Substitutions in a nanobody designed against a DUF4406 domain-containing protein

The target was a DUF4406 domain-containing protein, shown here in whole or in part: MKIYISGKISGTDLTETRKRFAAVAKVMKRLGVEPVNPLENGLSEHDSWEAHMLKDIADLLQCKAIYMLQGWQESKGARIEYYIATKKRMPIMYEVEQAMISENE

The starting nanobody, numbered sequentially rather than by an antibody scheme, was: QVQLQESGGGTVQPGGSLKLSCSAAPELRLRDYDAGWFRQAPGQEREFVAGIRARDGSTYYADSVKGRFTISRDNAMNAVYLQMNSVKAEDTAVYYCAAGFPLPGLRRPNLYAYWGQGTQVTVSS

In silico complex, binder last:
Amino acid sequence: MKIYISGKISGTDLTETRKRFAAVAKVMKRLGVEPVNPLENGLSEHDSWEAHMLKDIADLLQCKAIYMLQGWQESKGARIEYYIATKKRMPIMYEVEQAMISENE
Amino acid sequence: QVQLQESGGGTVQPGGSLKLSCSAAPELRLRDYDAGWFRQAPGQEREFVAGIRARDGSTYYADSVKGRFTISRDNAMNAVYLQMNSVKAEDTAVYYCAAGFPLPGLRRPNLYAYWGQGTQVTVSS
Repeated sequence: MKIYISGKISGTDLTETRKRFAAVAKVMKRLGVEPVNPLENGLSEHDSWEAHMLKDIADLLQCKAIYMLQGWQESKGARIEYYIATKKRMPIMYEVEQAMISENE
Repeated sequence: QVQLQESGGGTVQPGGSLKLSCSAAPELRLRDYDAGWFRQAPGQEREFVAGIRARDGSTYYADSVKGRFTISRDNAMNAVYLQMNSVKAEDTAVYYCAAGFPLPGLRRPNLYAYWGQGTQVTVSS
């Protein structure tokens, strides 16, 4: 099953943001899901916001669920993805704060 | 349409045993999901009781039930179970079965997309 990773990308330190999304994707794979990471879709910082958004929406629509990273509310793109998931009745899951998670939960 | 249905609730004496069952509709393949049992007593929030991971079958329990309750899953029957032993008055609640996406934090209800209607368990003399 595919799960789309949604969170704030624009206006962030892209190096740290890539690490964050990759770490989430790694845990998802370990738990037996196929992560869809928008930072691994072949587009670069030189592609327009609209090109990114179109690719991201196309990828989202192939997913079983969306996973909202903490801070997603500050992101225009993540809010659009949330709206689409709501209208498609896609399950919406929210990242739990790490301090509230036991190992392998 | 109901995708999960609990059964096996009822009245049991303190120290007794009860087994709850949760059946899933065929389109909800429980082997692909984390499964959880939650409970809610009157005037309280819904709390985690037990969980079982999809991938490796690892089990997790609330401290209040550890050693007394056992979660199990039967993929052939598309069902999950809660064996309740040595029950106490504080175990009185509506018990809910849930299926969730395999994500970090399986004790949190917000990771569970599918819920049953609940079954009442009453521990009474």

All structures and binding effects here were computed, and it would take experiments to confirm them.

The first variant made the substitution D32->Q in the nanobody's CDR1, and it was predicted to be very harmful. The aspartate had only grazed target M1, yet the longer, uncharged glutamine left no reliable binding pose. So faint a contact did not explain the result. The starting design remained the reference.

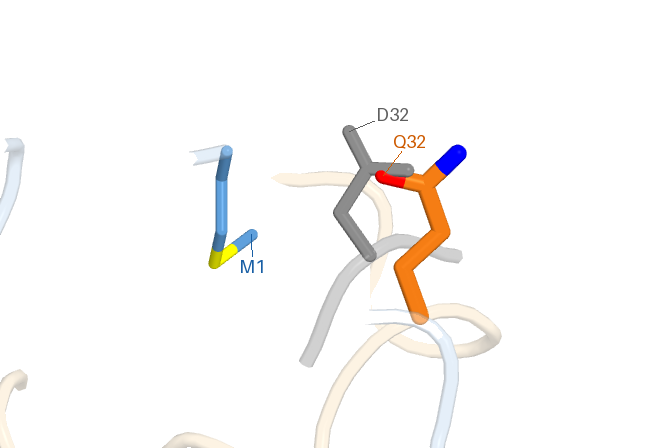
D32->Q is shown near target M1, with the old side chain in gray, the new one in orange and target residues in blue. Here and below, any dashes link polar atoms that lie close in one sampled model; the text goes by what most predictions agree on, which may be fewer bonds.

N110->S, in CDR3, was predicted to be helpful. The asparagine had brushed target M93, Y94 and V96, whereas the smaller serine brushed only M93, and binder L103 lost its contact with target I3. No added contact accounted for the gain, though a smaller polar residue may have let the loop settle more easily. This variant became the reference.

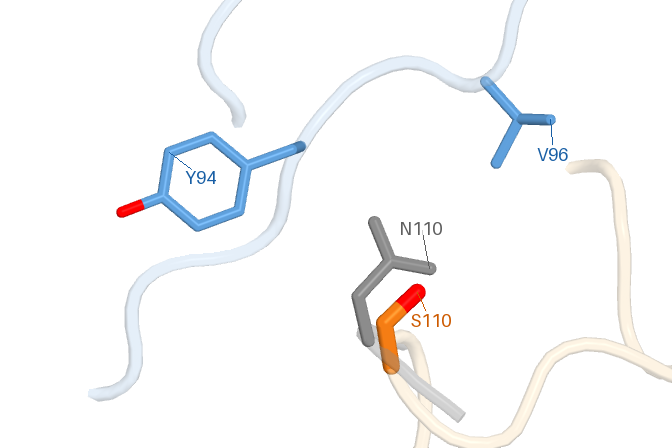
N110->S is shown with target Y94 and V96.

The substitution F101->Y in CDR3 came out as harmful in the prediction. Tyrosine lay against the same target residues as phenylalanine had: M1, I3, K64, A65, P91 and M93. Elsewhere, binder L103 regained target I3, while binder R53 lost a hydrogen bond to the backbone of target E105. Burying a hydroxyl without a partner costs energy, which may explain why this largely nonpolar site favored phenylalanine.

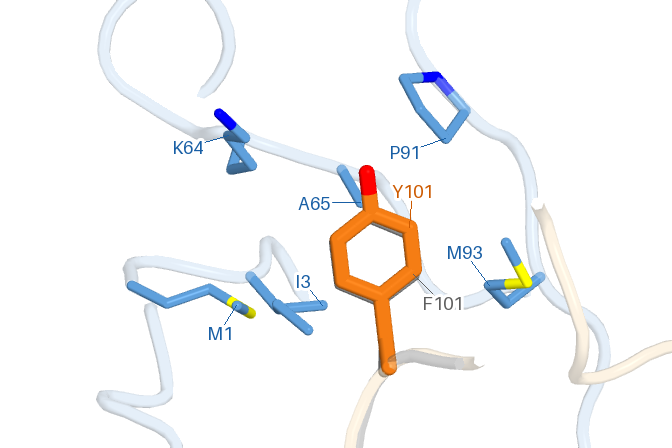
F101->Y is shown among target M1, I3, K64, A65, P91 and M93.

Two residues along, L103->F was predicted to be very harmful. The leucine had nestled between M28 on a target helix and Y67 and M93 on target strands. With phenylalanine, the nanobody had no dependable placement. Both side chains are hydrophobic, so the larger, flat ring was probably the wrong shape for the space.

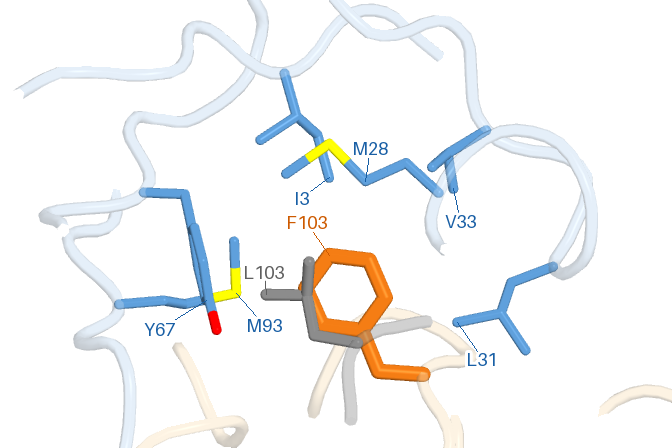
L103->F is shown with target I3, M28, L31, V33, Y67 and M93.

L103->K, at the same position, was also predicted to do great harm. Leucine's contacts with target M28, Y67 and M93 gave way to an unresolved binding pose. Lysine is unbranched and ends in a positive charge, which would presumably be costly to take out of water and hold among these uncharged side chains.

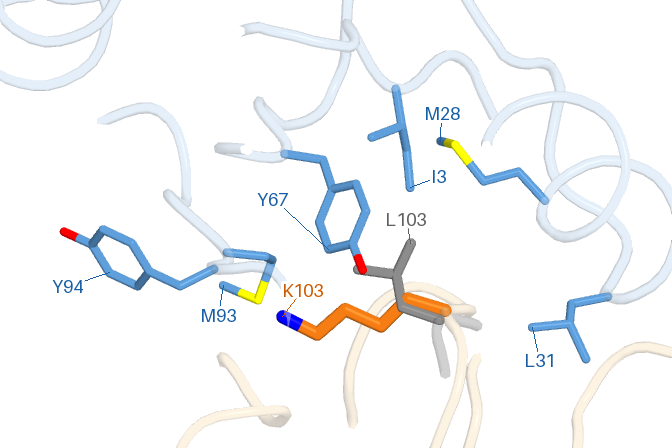
L103->K is laid onto the earlier design's pose, with target I3, M28, L31, Y67, M93 and Y94.

For the neighboring substitution P102->L, the prediction was again very harmful. The proline had rested on target L31 and V33, and the leucine variant yielded no trustworthy complex. Proline offers a compact nonpolar surface and also restricts the backbone, so it may have been holding binder F101 and L103 in position.

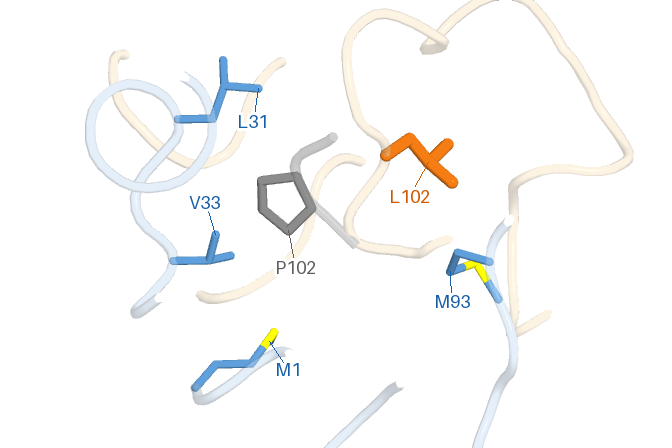
P102->L is laid onto the earlier design's pose, with target M1, L31, V33 and M93.

A113->I, later in CDR3, was predicted to be strongly harmful. Isoleucine pressed against target P91 and M93, which alanine had only skimmed. Binder L103 regained target I3, and new hydrogen bonds joined binder R108 to the target Y94 backbone and binder S110 to target E97. However, binder Y60 let go of target N104, and binder R53 lost its bond to the target E105 backbone. The added bulk may have improved local packing at the expense of CDR2's hold.

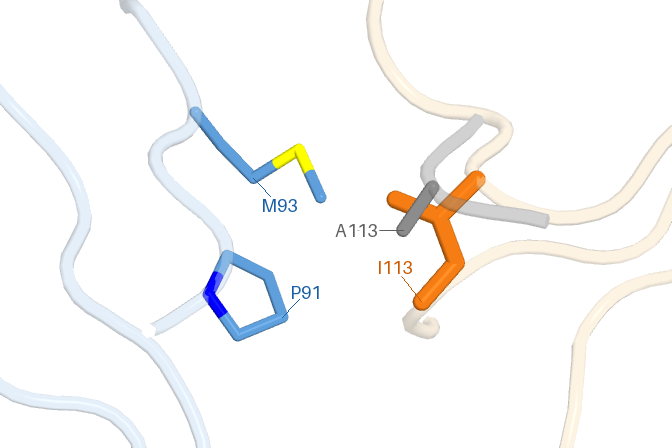
A113->I is shown with target P91 and M93.

The CDR3 substitution L111->M was predicted to be helpful. In the reference, leucine had made only glancing contact with target M93 and Y94. Methionine settled against target M93 and V96, and binder L103 recovered target I3. A longer, more flexible nonpolar chain plausibly reached a surface that branched leucine fitted poorly. The I3 contact was unlikely to be the whole reason, since it had also returned in harmful variants. This variant, carrying both S110 and M111, became the reference.

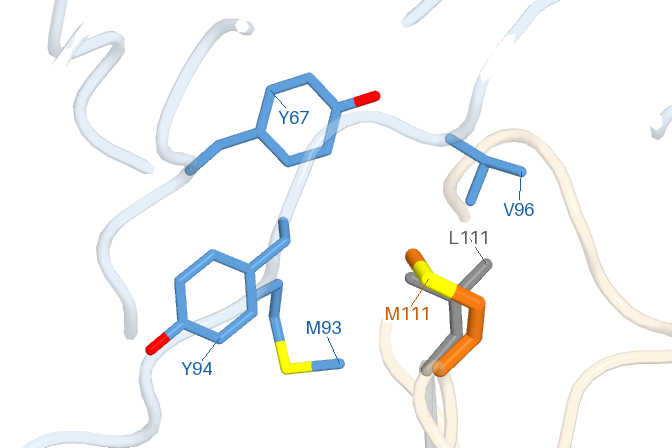
L111->M is shown with target Y67, M93, Y94 and V96.

L106->F, also in CDR3, proved very harmful in the prediction. Leucine had hardly reached target E105, while phenylalanine lay against it, with no other contacts changing. The contacts did not explain so large a setback, although a charged glutamate is generally a poor partner for a hydrophobic ring.

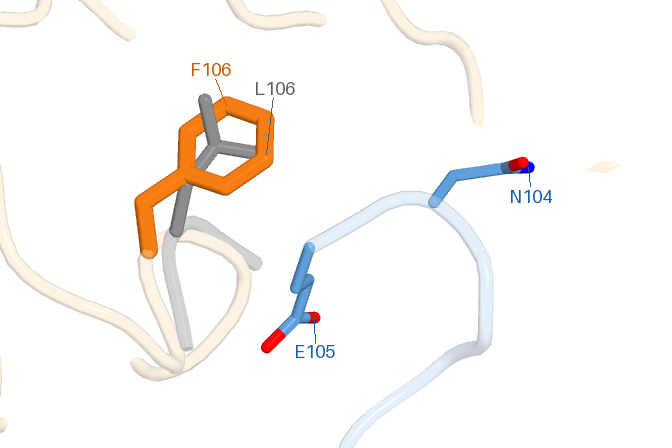
L106->F is shown with target N104 and E105.

Back in CDR1, Y33->W was predicted to be highly harmful. Tyrosine had leaned on target M1, but tryptophan met target L31 and V33 instead, and the whole pose shifted. Binder F101 left target M1 and picked up M28 and L31. Binder R53 left target L31 and formed a salt bridge with E105, while binder R55 lost its hydrogen bond to the target K29 backbone. The larger ring seemed to force a less favorable arrangement.

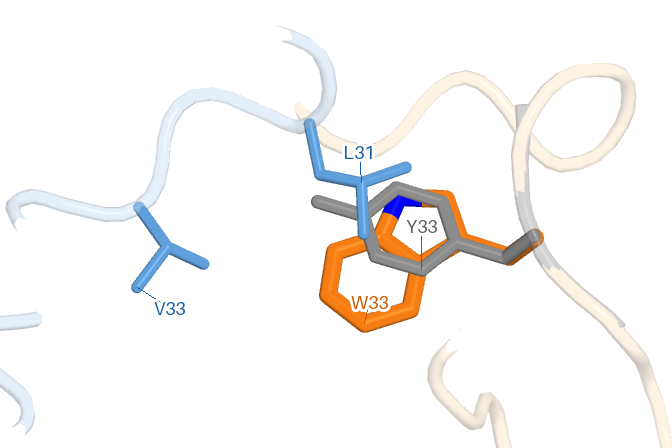
Y33->W is shown with target L31 and V33, with the old binder laid onto the new pose.

With Y114->G, at the end of CDR3, the predicted effect was very harmful. Tyrosine had lightly touched target K64 and P91, and glycine kept no lasting contact. Binder R107 gained contact with target E103, but binder R55 lost its bond to the target K29 backbone. Trading a large ring for the most flexible residue may have loosened the base of the loop.

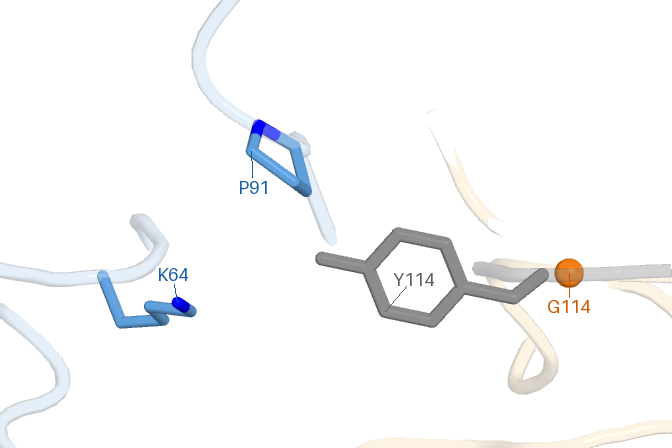
Y114->G is shown with target K64 and P91.

In CDR2, Y60->L was predicted to be harmful. Tyrosine had both lain against target N104 and hydrogen-bonded to its backbone. Leucine kept the contact but had no polar group for the bond, and binder R53 also slipped away from target L31. The result suggested that this position needed a hydrogen-bonding group as well as bulk.

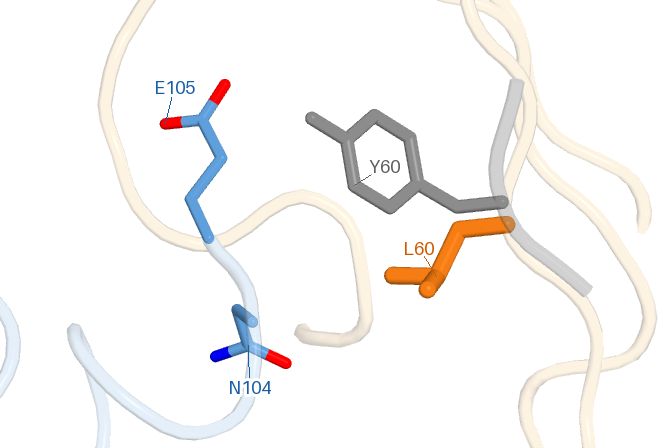
Y60->L is shown with target N104 and E105.

P104->I, in the nanobody's CDR3, was expected to be severely harmful. The proline had sat against V27 and L31 on the target helix, and no convincing pose emerged with isoleucine. As at binder position 102, staying hydrophobic was not enough, perhaps because the loop's shape relied on the proline ring.

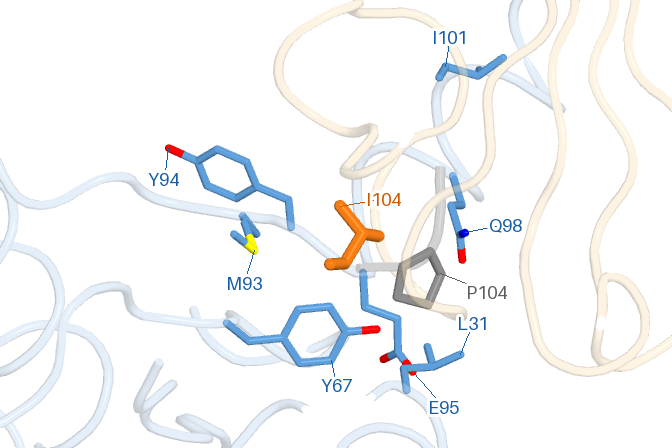
P104->I is shown with target residues including L31, Y67, M93 and Y94.

Another substitution of the CDR3 phenylalanine, F101->T, was predicted to be very harmful. The ring had spanned target M1, I3, K64, A65, P91 and M93, and with threonine the binding pose became uncertain. A small polar side chain probably could not fill this site. Read alongside the milder harm from tyrosine, this pointed to a need for both size and nonpolar character.

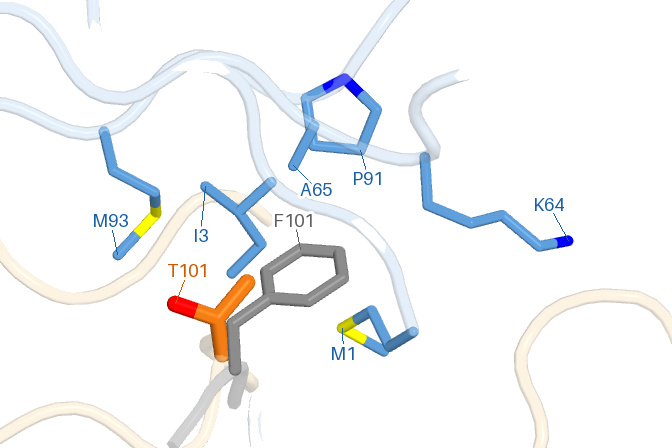
F101->T is shown among target M1, I3, K64, A65, P91 and M93.

Y33->N, in CDR1, was likewise computed to be very harmful. It removed the ring that had rested on target M1, and the variant found no reliable position on the target. Since both a larger and a smaller residue had fared badly, tyrosine's particular size and shape appeared to matter.

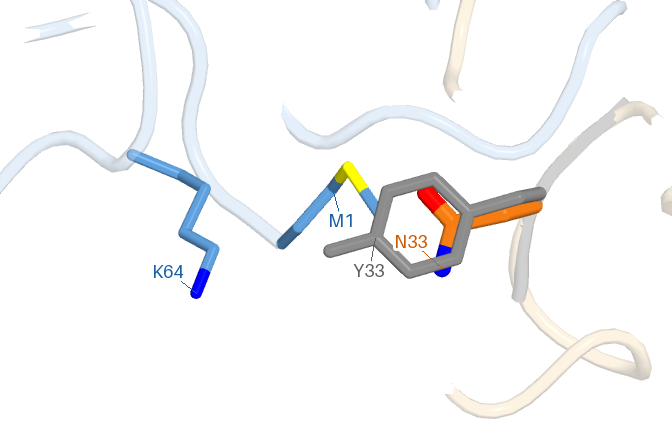
Y33->N is laid onto the earlier design's pose, with target M1 and K64.

The CDR2 substitution R53->I had a very harmful predicted effect. Arginine had lain along target L31 while hydrogen-bonding to the backbone of target N104 and E105, linking the helix to the end of the chain. Isoleucine gave no credible pose. It is short and its side chain cannot donate hydrogen bonds, so it probably could not maintain that link.

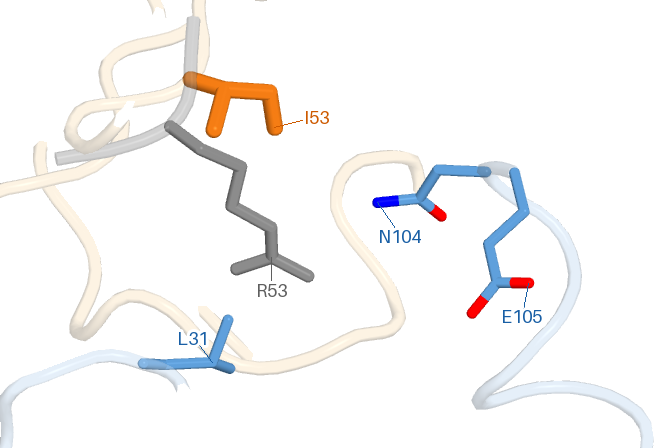
R53->I is shown with target L31, N104 and E105.

Y112->E, in CDR3, was predicted to be very harmful too. The tyrosine had been at the fringe of target M93, yet glutamate left the complex poorly defined. That slight contact explained little. The ring may have supported the nanobody's own loop, or a negative charge may have been unwelcome beside a nonpolar surface.

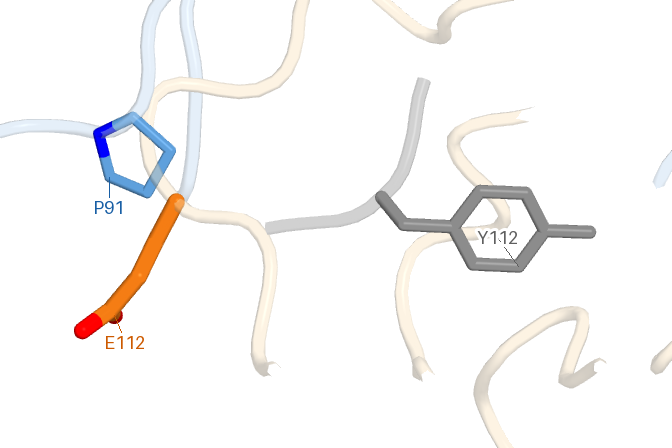
Y112->E is laid onto the earlier design's pose, with target P91.

Returning to the CDR3 leucine, the variant L103->H was predicted to be greatly harmful. In the reference, leucine fitted among target I3, M28, Y67 and M93, whereas histidine produced no dependable pose. A nonpolar ring, a charged chain and now a polar ring had all been rejected, suggesting that the pocket selected for leucine's shape as well as its hydrophobicity.

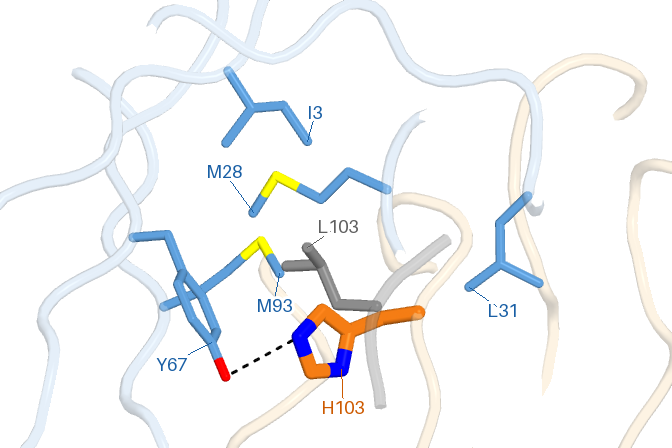
L103->H is shown with target I3, M28, L31, Y67 and M93.

For G105->T in the nanobody's CDR3, the prediction was very harmful. The glycine had only just touched target E105, and with threonine no pose could be assigned with confidence. The contact offered little explanation, but glycine permits backbone angles that branched threonine resists, and the turn after binder P104 may have required them.

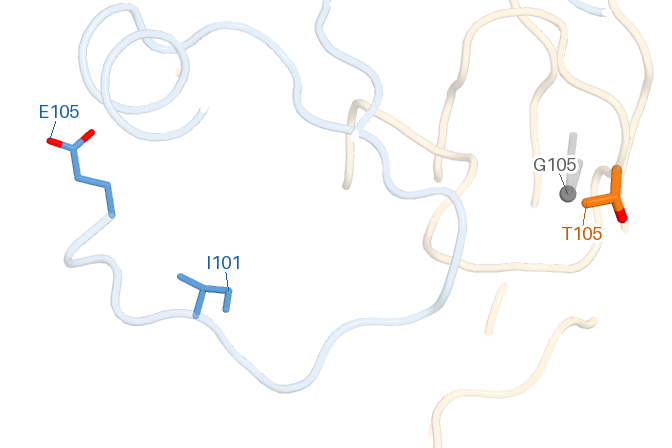
G105->T is shown with target I101 and E105.

The best design overall carried N110->S and L111->M. It was predicted to be much better than the starting nanobody, although its modelled interface was only moderately certain. Its sequence was: QVQLQESGGGTVQPGGSLKLSCSAAPELRLRDYDAGWFRQAPGQEREFVAGIRARDGSTYYADSVKGRFTISRDNAMNAVYLQMNSVKAEDTAVYYCAAGFPLPGLRRPSMYAYWGQGTQVTVSS

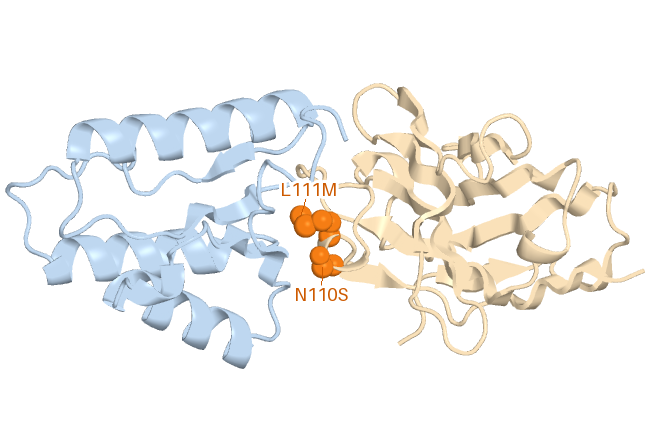
The final complex is shown with the target in pale blue, the binder in pale orange and the side chains that differ from the start as orange spheres.

For this target, the predictions favored a closely fitted hydrophobic CDR3 segment covering the helix and nearby strands. Binder position 101 needed a large nonpolar ring, phenylalanine, in the site around target M1, I3, A65, P91 and M93. Position 103 needed leucine's branched shape among target I3, M28, Y67 and M93. Prolines at binder 102 and 104 covered target V27, L31 and V33, and glycine was preferred at 105. Further along the loop, a small serine at 110 and a flexible methionine at 111, the latter against target M93 and V96, improved the predicted outcome.

Around that core, the predictions favored binder Y33 against target M1, and hydrogen-bonding side chains in CDR2, with R53 and Y60 reaching the backbone at the target's C-terminal end. Binder R55 bonded to the target K29 backbone, R107 paired with target E105 and R108 lay on target V96, but none of these was varied, so their importance was untested.

The predictions argued against polar groups at binder 101 or 103, against replacing the loop's prolines or glycine, and against extra bulk at 33, 106 or 113. Binder D32, Y112 and Y114 were also best retained, despite hardly touching the target. Neither a faint contact nor the gain of a new one was, by itself, a good guide to whether a substitution would be predicted to help.